# Engineering a nanobody against a bacterial phosphoribosyltransferase domain-containing protein

Target sequence: MEDFEVKCSGSKIYFKNREDAAHKLIEILPIEKMRLEDWTVVASSFGGFSIAKIIAKKLDAQFKILFTEKVLAPNNEECEIAIVTESEEVVIHEELARSFDLSLDFIYSKSKYVYESMILNKLSKFRSGERIKDIKDKNILLVDEGLNTGLTMMACIKTAINLGAKSVSVAIPILPNASIQTIESIADDLYYVESLDHFISINYYYNELEEVTFEDIKNIKDK

Starting nanobody (VHH) sequence: QLQLVESGGGLVQAGGSMRLSCAASGTSTPKVMGWHRQAPGKQRELVARIIIDVTYYDDSVKGRFTISRDNTKNTVYLQMNSLKVEDTAVYYCAATVGKGLGGADNVDYWGQGTQVTVSS

Folding the sequences together gives this model.
């Protein structure tokens, strides 16, 4: 498996797999400083779970996952109009919502349905029905495998703030240049390996990026 | 440099309402603004904070207090409703320009404080 293998149209492979991405993030993180502080590493997605776990182990830090779900446009499974988190925080893609002429009442109502039908089920199976705990007064490092729109990460940052975090930082192997200023406007620190002007999608930059299902992360937790 | 000037404190009866204001002036634009309070014999505690439009409230005031910010005036407000005798304290405006989300260890600038007294 080679770092320079091209998937299409000249796109460069930056990471062999999630483990490689995690190690490259560790190379740029202030590990020695962070080990002297009280950190909790939080995966912001299933895809970020293994990356966050590796980083948490390196930091000798607590490890958690924050559950989110996509809220999709009517009759269009490719259009994420919002993200809802397990604390019922909702982050709306306002331009898409406007282009579909969607009211705020509709978006929040659908977000509640998605929360009740999908997130509560994950809480029941993964944490015996309980929402994420021990965020208050902690330094939180949110980790994912990459960003596309950044909506999920923004929702997780806002959730950590709403839960009373002491600080919120972000570690992401790769992201679009356009998202950097947005993340930095609210997060304390943003750590990344690569940022790109012409961002296609996360999977183009990994040689191997298998889908991670809820069952996958549940099996890891049970070990 | 940043200066914080609070206003709006005073005496109010239990069940009443009060609005605190804090104007920030100077060369810095704070990322986090918020309110702490210190009751007699107690340590100063975070009451509420706001970062852009994202808020946090201490459990003892959630649902009763509302923090808001007017970025054009660089002013933060604390609307306090359904006040209780235990809300009696000196309320301090706080600002953070550096890192952190405005806990006591992360405050860069404090106001002088304004007394809020809730009588039964």

The target site combined hydrophobic helix residues (Ile161, Leu163, Ile186), accessible backbone around Ala165, Lys166 and Ala187, and charged side chains, including Lys136, Lys166, Asp188 and Asp189. Numbering is sequential along each chain and follows no antibody scheme. All structures and binding outcomes were predicted by a model rather than measured.

Each mutant was compared with the template, the best design up to that point.

## 1. Y56Q

Tyr56 in the binder's CDR2 rested against target Leu163 and Gly164. Its replacement by glutamine was strongly disfavored by the calculation. No reliable pose emerged, suggesting that this patch needed the broad face of the aromatic ring.

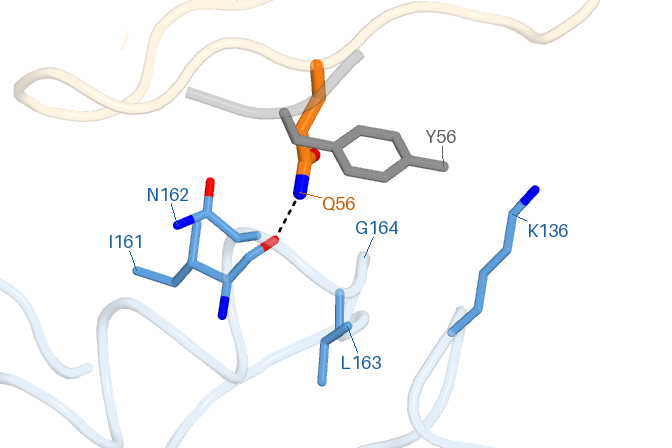
Y56Q near target Leu163 and Gly164, with the old side chain gray, the new one orange and target residues blue. These views use one predicted model apiece and draw its polar contacts as dashes; the description keeps to bonds found in a majority of the models.

## 2. G100Y

Gly100 in CDR3 hydrogen-bonded through its backbone to target Asp188. Tyrosine was predicted to be harmful. That bond survived and binder Ile51 gained contact with target Ile186, but binder Lys31 and Arg49 lost their respective bonds to the backbone of target Ile186 and Ile161. The added bulk may have shifted the nanobody.

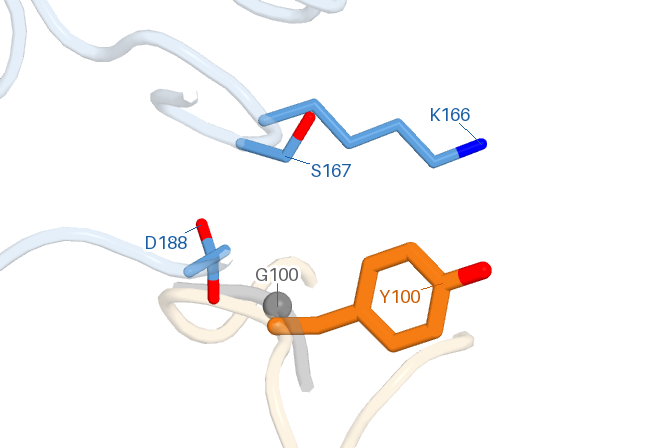
G100Y with target Lys166, Ser167 and Asp188.

## 3. K99H

Lys99 in CDR3 formed a salt bridge with target Asp189. Histidine was predicted to be harmless but offered no advantage, so lysine stayed. His99 lay against target Asp188 instead, implying that the bridge was replaceable.

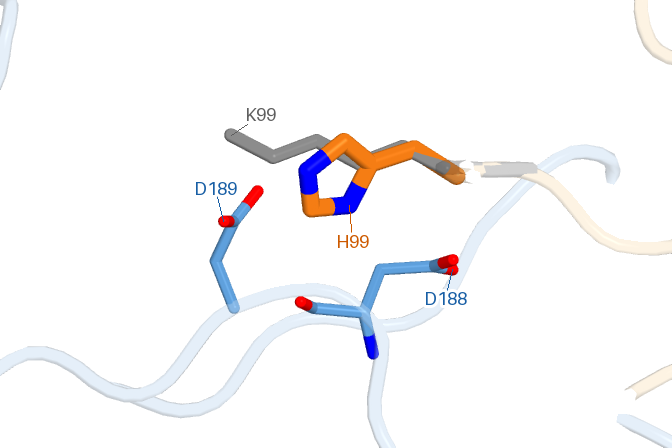
K99H beside target Asp188 and Asp189.

## 4. K99E/L101I

This mutant reversed the charge facing target Asp189 and altered CDR3 Leu101, which contacted target Ala165, Lys166 and Ser167 and shared a backbone hydrogen bond with Lys166. It was expected to be a much weaker binder. The model could not place it reliably. Repulsion from the target's aspartates or crowding by the β-branched isoleucine could have been responsible.

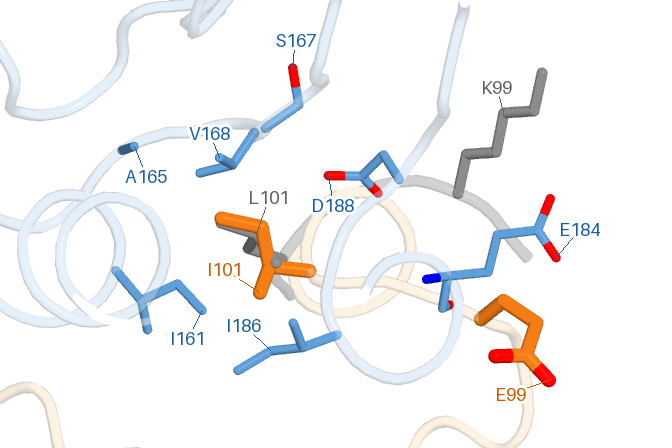
K99E/L101I with target residues including Ile161, Ala165, Ser167 and Asp188.

## 5. K31D/D58L

Lys31 in CDR1 paired with target Asp188 and hydrogen-bonded to the backbone of Ile186 and Ala187; Asp58 in CDR2 grazed target Lys136. The double mutant was far inferior by the score and had no dependable pose. Aspartate was probably ill suited to facing carbonyl oxygens and another carboxylate, although D58L may have contributed.

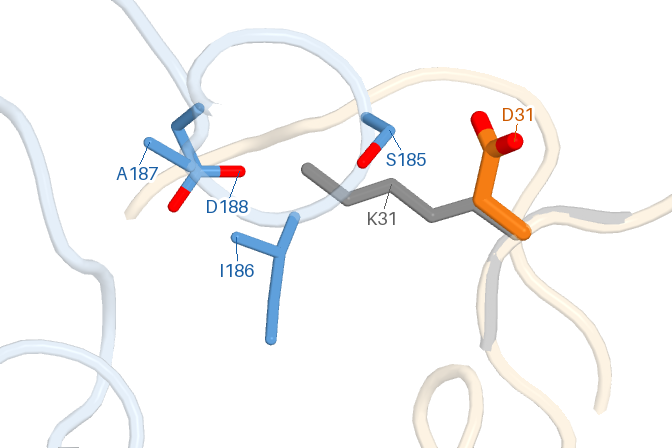
K31D laid onto the template's pose, beside target Ser185 to Asp188.

## 6. N106Q

Asn106 in CDR3 only just reached target Lys166. The calculation strongly favored glutamine, and this mutant became the template. Gln106 hydrogen-bonded to the backbone of Lys166, presumably because an extra methylene group brought the same amide within range.

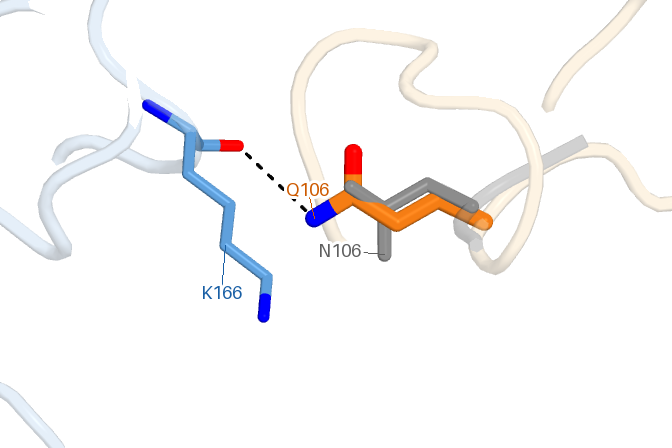
N106Q beside target Lys166.

## 7. I51L

In the new template, CDR2 Ile51 made only glancing contact with target Ile161 and Ile186. Leucine was predicted to be helpful and was carried forward. It settled against Ile186, although binder Lys31 lost its bond to that residue's backbone. Moving the branch point outward probably improved the hydrophobic fit.

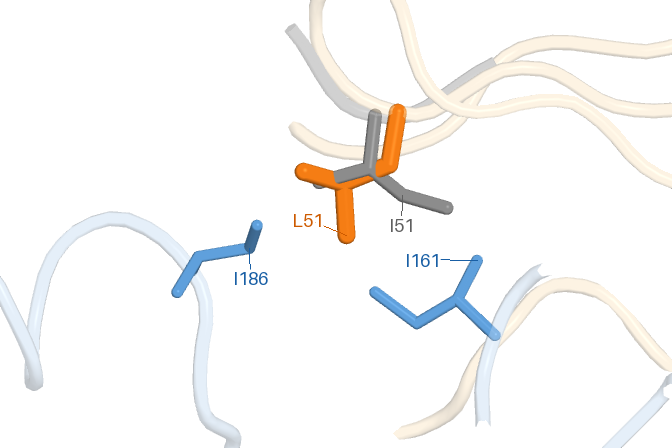
I51L with target Ile161 and Ile186.

## 8. G100F

Binder Gly100, still bonded through its backbone to target Asp188, was changed to phenylalanine. The mutant was far inferior by the score, with no trustworthy pose. Together with G100Y, this suggested that the loop lacked room for a ring or needed glycine's conformational freedom.

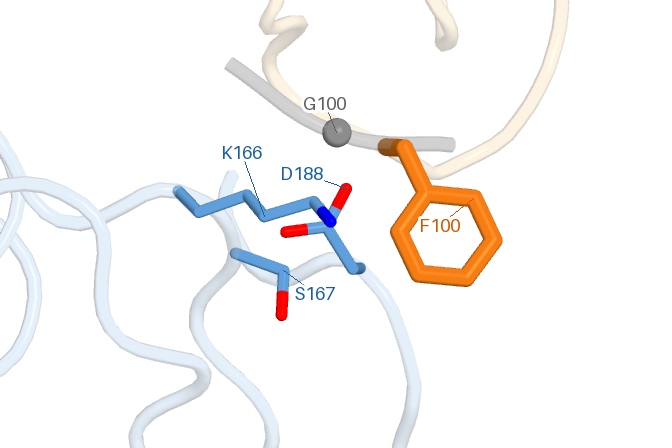
G100F near target Lys166, Ser167 and Asp188.

## 9. L101Y

Binder Leu101 now nestled against target Ile161 as well as Ala165 to Ser167. Tyrosine was predicted to be very harmful. It reached target Val168, Asp188 and the backbone of Ile186, but gave up the backbone bond to Lys166. Binder Arg49, Lys99 and Asp105 also lost contacts, while binder Asp53 gained a salt bridge to target Lys158. The larger ring apparently displaced more useful interactions than it created.

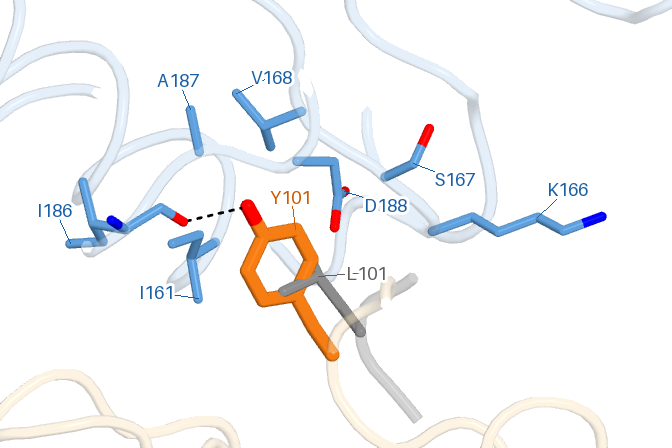
L101Y among target Ile161, Lys166, Ser167, Val168, Ile186 and Asp188.

## 10. T55N

Thr55 in CDR2 brushed target Ile161 and Asn162. Asparagine was disfavored by the calculation. It made the same marginal contacts, and binder Asp53 gained a salt bridge to target Lys158, so the contacts did not explain the result.

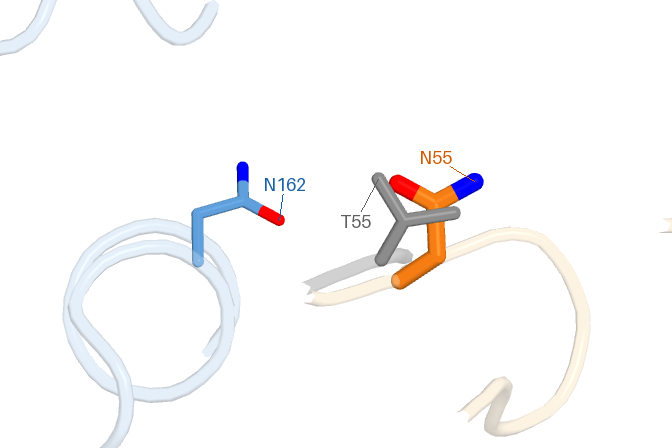
T55N beside target Asn162.

## 11. R49Y/D105Y

Arg49 in CDR2 hydrogen-bonded to the backbone of target Ile161 and Ala165, while Asp105 in CDR3 formed a salt bridge with target Lys166. With tyrosine at both positions, a much weaker binder was expected. No convincing pose was found, plausibly because tyrosine could neither span the carbonyls nor supply the negative charge. The two effects could not be separated.

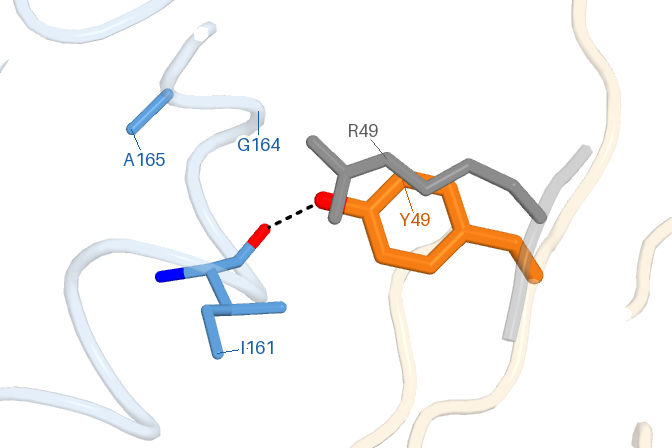
R49Y with target Ile161, Gly164 and Ala165.

## 12. R49Q/T55V

Here glutamine replaced the binder's backbone-binding Arg49, and valine replaced the peripheral Thr55. The calculation strongly disfavored the pair. Gln49 merely grazed target Ile161, as Val55 did Asn162, and binder Gln106 lost its bond to target Lys166. Glutamine probably lacked arginine's reach, though position 55 had also proved sensitive on its own.

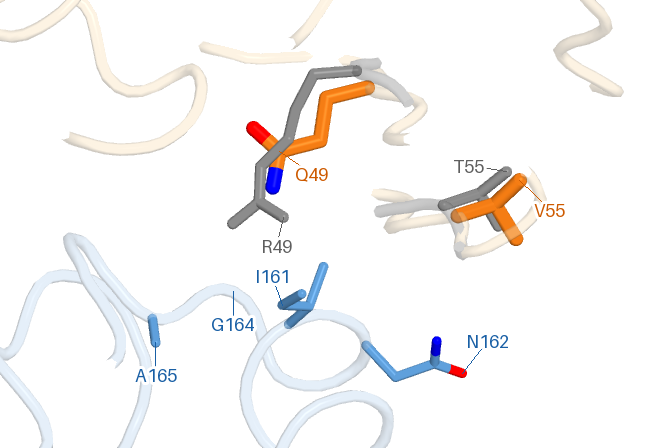
R49Q/T55V near target Ile161, Asn162, Gly164 and Ala165.

## 13. K31R/G103S

Binder Lys31 by now bonded only to the backbone of target Ala187, and CDR3 Gly103 had no consistent target contact. The mutant was superior by the score and became the template. Arg31 lay against target Asp188, formed a salt bridge with it and bonded to the backbone of Ile186; Ser103 lightly touched target Asp137 and Lys166. The broad guanidinium group seemed suited to engaging carboxylate and carbonyl together, but neither change was tested alone.

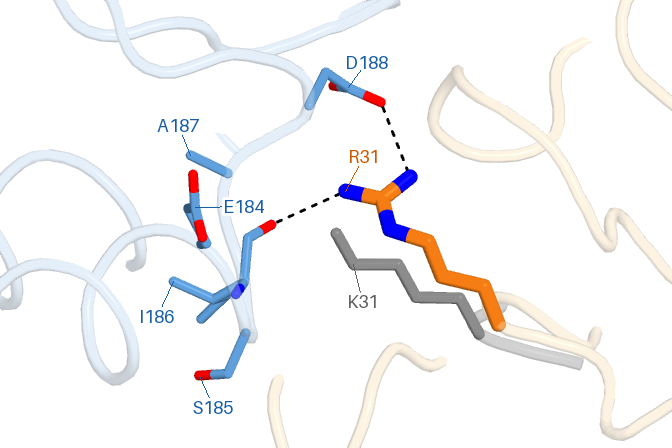
K31R beside target Glu184 to Asp188.

## 14. R31K/L51I

These reversions replaced binder Arg31, paired with target Asp188, and binder Leu51, seated against target Ile186. Together they were predicted to be harmful. Lys31 bonded to the backbone of target Ile186 and Ala187 but made no salt bridge, and Ile51 returned to glancing contact. Either loss could have mattered.

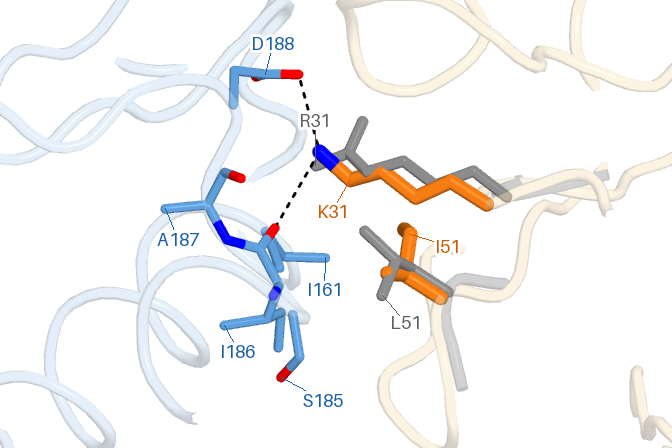
R31K/L51I with target Ile161, Ile186, Ala187 and Asp188.

## 15. R31K/Q106D

Lysine again replaced the arginine facing target Asp188, while aspartate replaced binder Gln106, which bonded to the backbone of target Lys166. This combination was far inferior by the score. Lys31 scarcely reached target Ala187 and Asp188. Asp106 formed a salt bridge with Lys166, and binder Ser103 gained a hydrogen bond to it. These gains apparently could not offset the lost arginine and glutamine contacts; a carboxylate cannot donate a hydrogen bond to a backbone carbonyl.

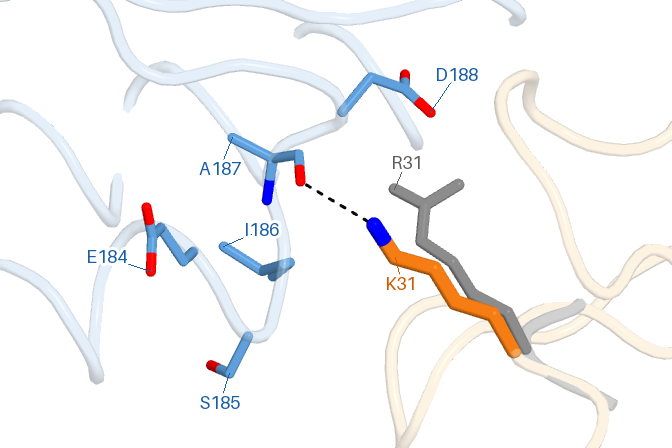
R31K near target Glu184 to Asp188.

## 16. L101V/D105E

Binder Leu101 and Asp105 held target Lys166 by its backbone and side chain, respectively. Shortening the first and lengthening the second was strongly disfavored by the calculation. Val101 contacted target Ile161 and Val168 without the backbone bond, and Glu105 hardly met Lys166. Binder Gln106 also let go of Lys166, while binder Arg31 traded its salt bridge for contacts along target Glu184 to Ile186. Even this conservative pair seemed to shift the interface.

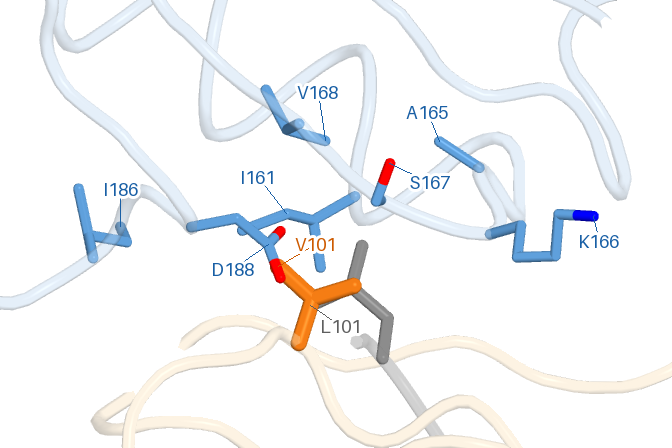
L101V among target Ile161 and Ala165 to Val168.

## The final design and what the target wants

The best design was mutant 13, carrying K31R/I51L/G103S/N106Q. It had a confidently modelled interface and was expected to be a much stronger binder than the starting nanobody.

Final sequence: QLQLVESGGGLVQAGGSMRLSCAASGTSTPRVMGWHRQAPGKQRELVARILIDVTYYDDSVKGRFTISRDNTKNTVYLQMNSLKVEDTAVYYCAATVGKGLGSADQVDYWGQGTQVTVSS

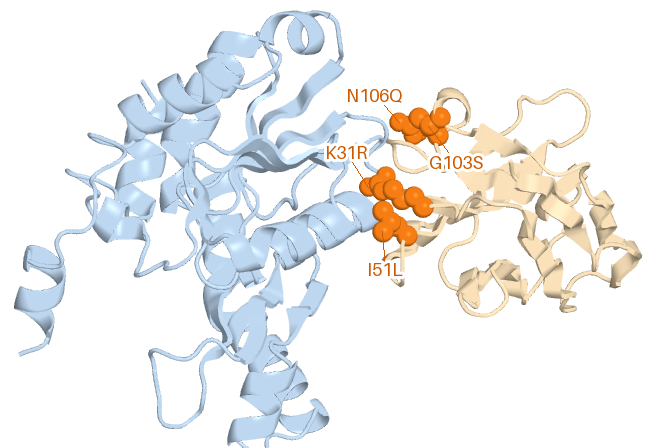
The final complex, with the target pale blue, the binder pale orange and side chains that differ from the start as orange spheres.

The predictions favored long hydrogen-bond donors that reached the target's backbone: binder Arg31 to Ile186, Arg49 to Ile161 and Ala165, and Gln106 to Lys166. They also favored closely fitting hydrophobic groups, with binder Leu51 on target Ile186, Tyr56 over Leu163 and Gly164, and Leu101 between Ile161 and the Lys166 loop. Binder Val54, never varied, covered target Lys158 and Ile161. Complementary charges completed the interface, with binder Arg31 and Lys99 facing target Asp188 and Asp189, and binder Asp58 and Asp105 facing target Lys136 and Lys166. Position 99 also tolerated histidine.

In the binder, the predictions argued against aromatic rings at 100, tyrosine at 101, glutamine at 56 and asparagine at 55. Acidic residues at 31, 99 or 106, β-branched residues at 101, and replacements of Arg49 or Asp105 were also disfavored, although that evidence came only from double mutants.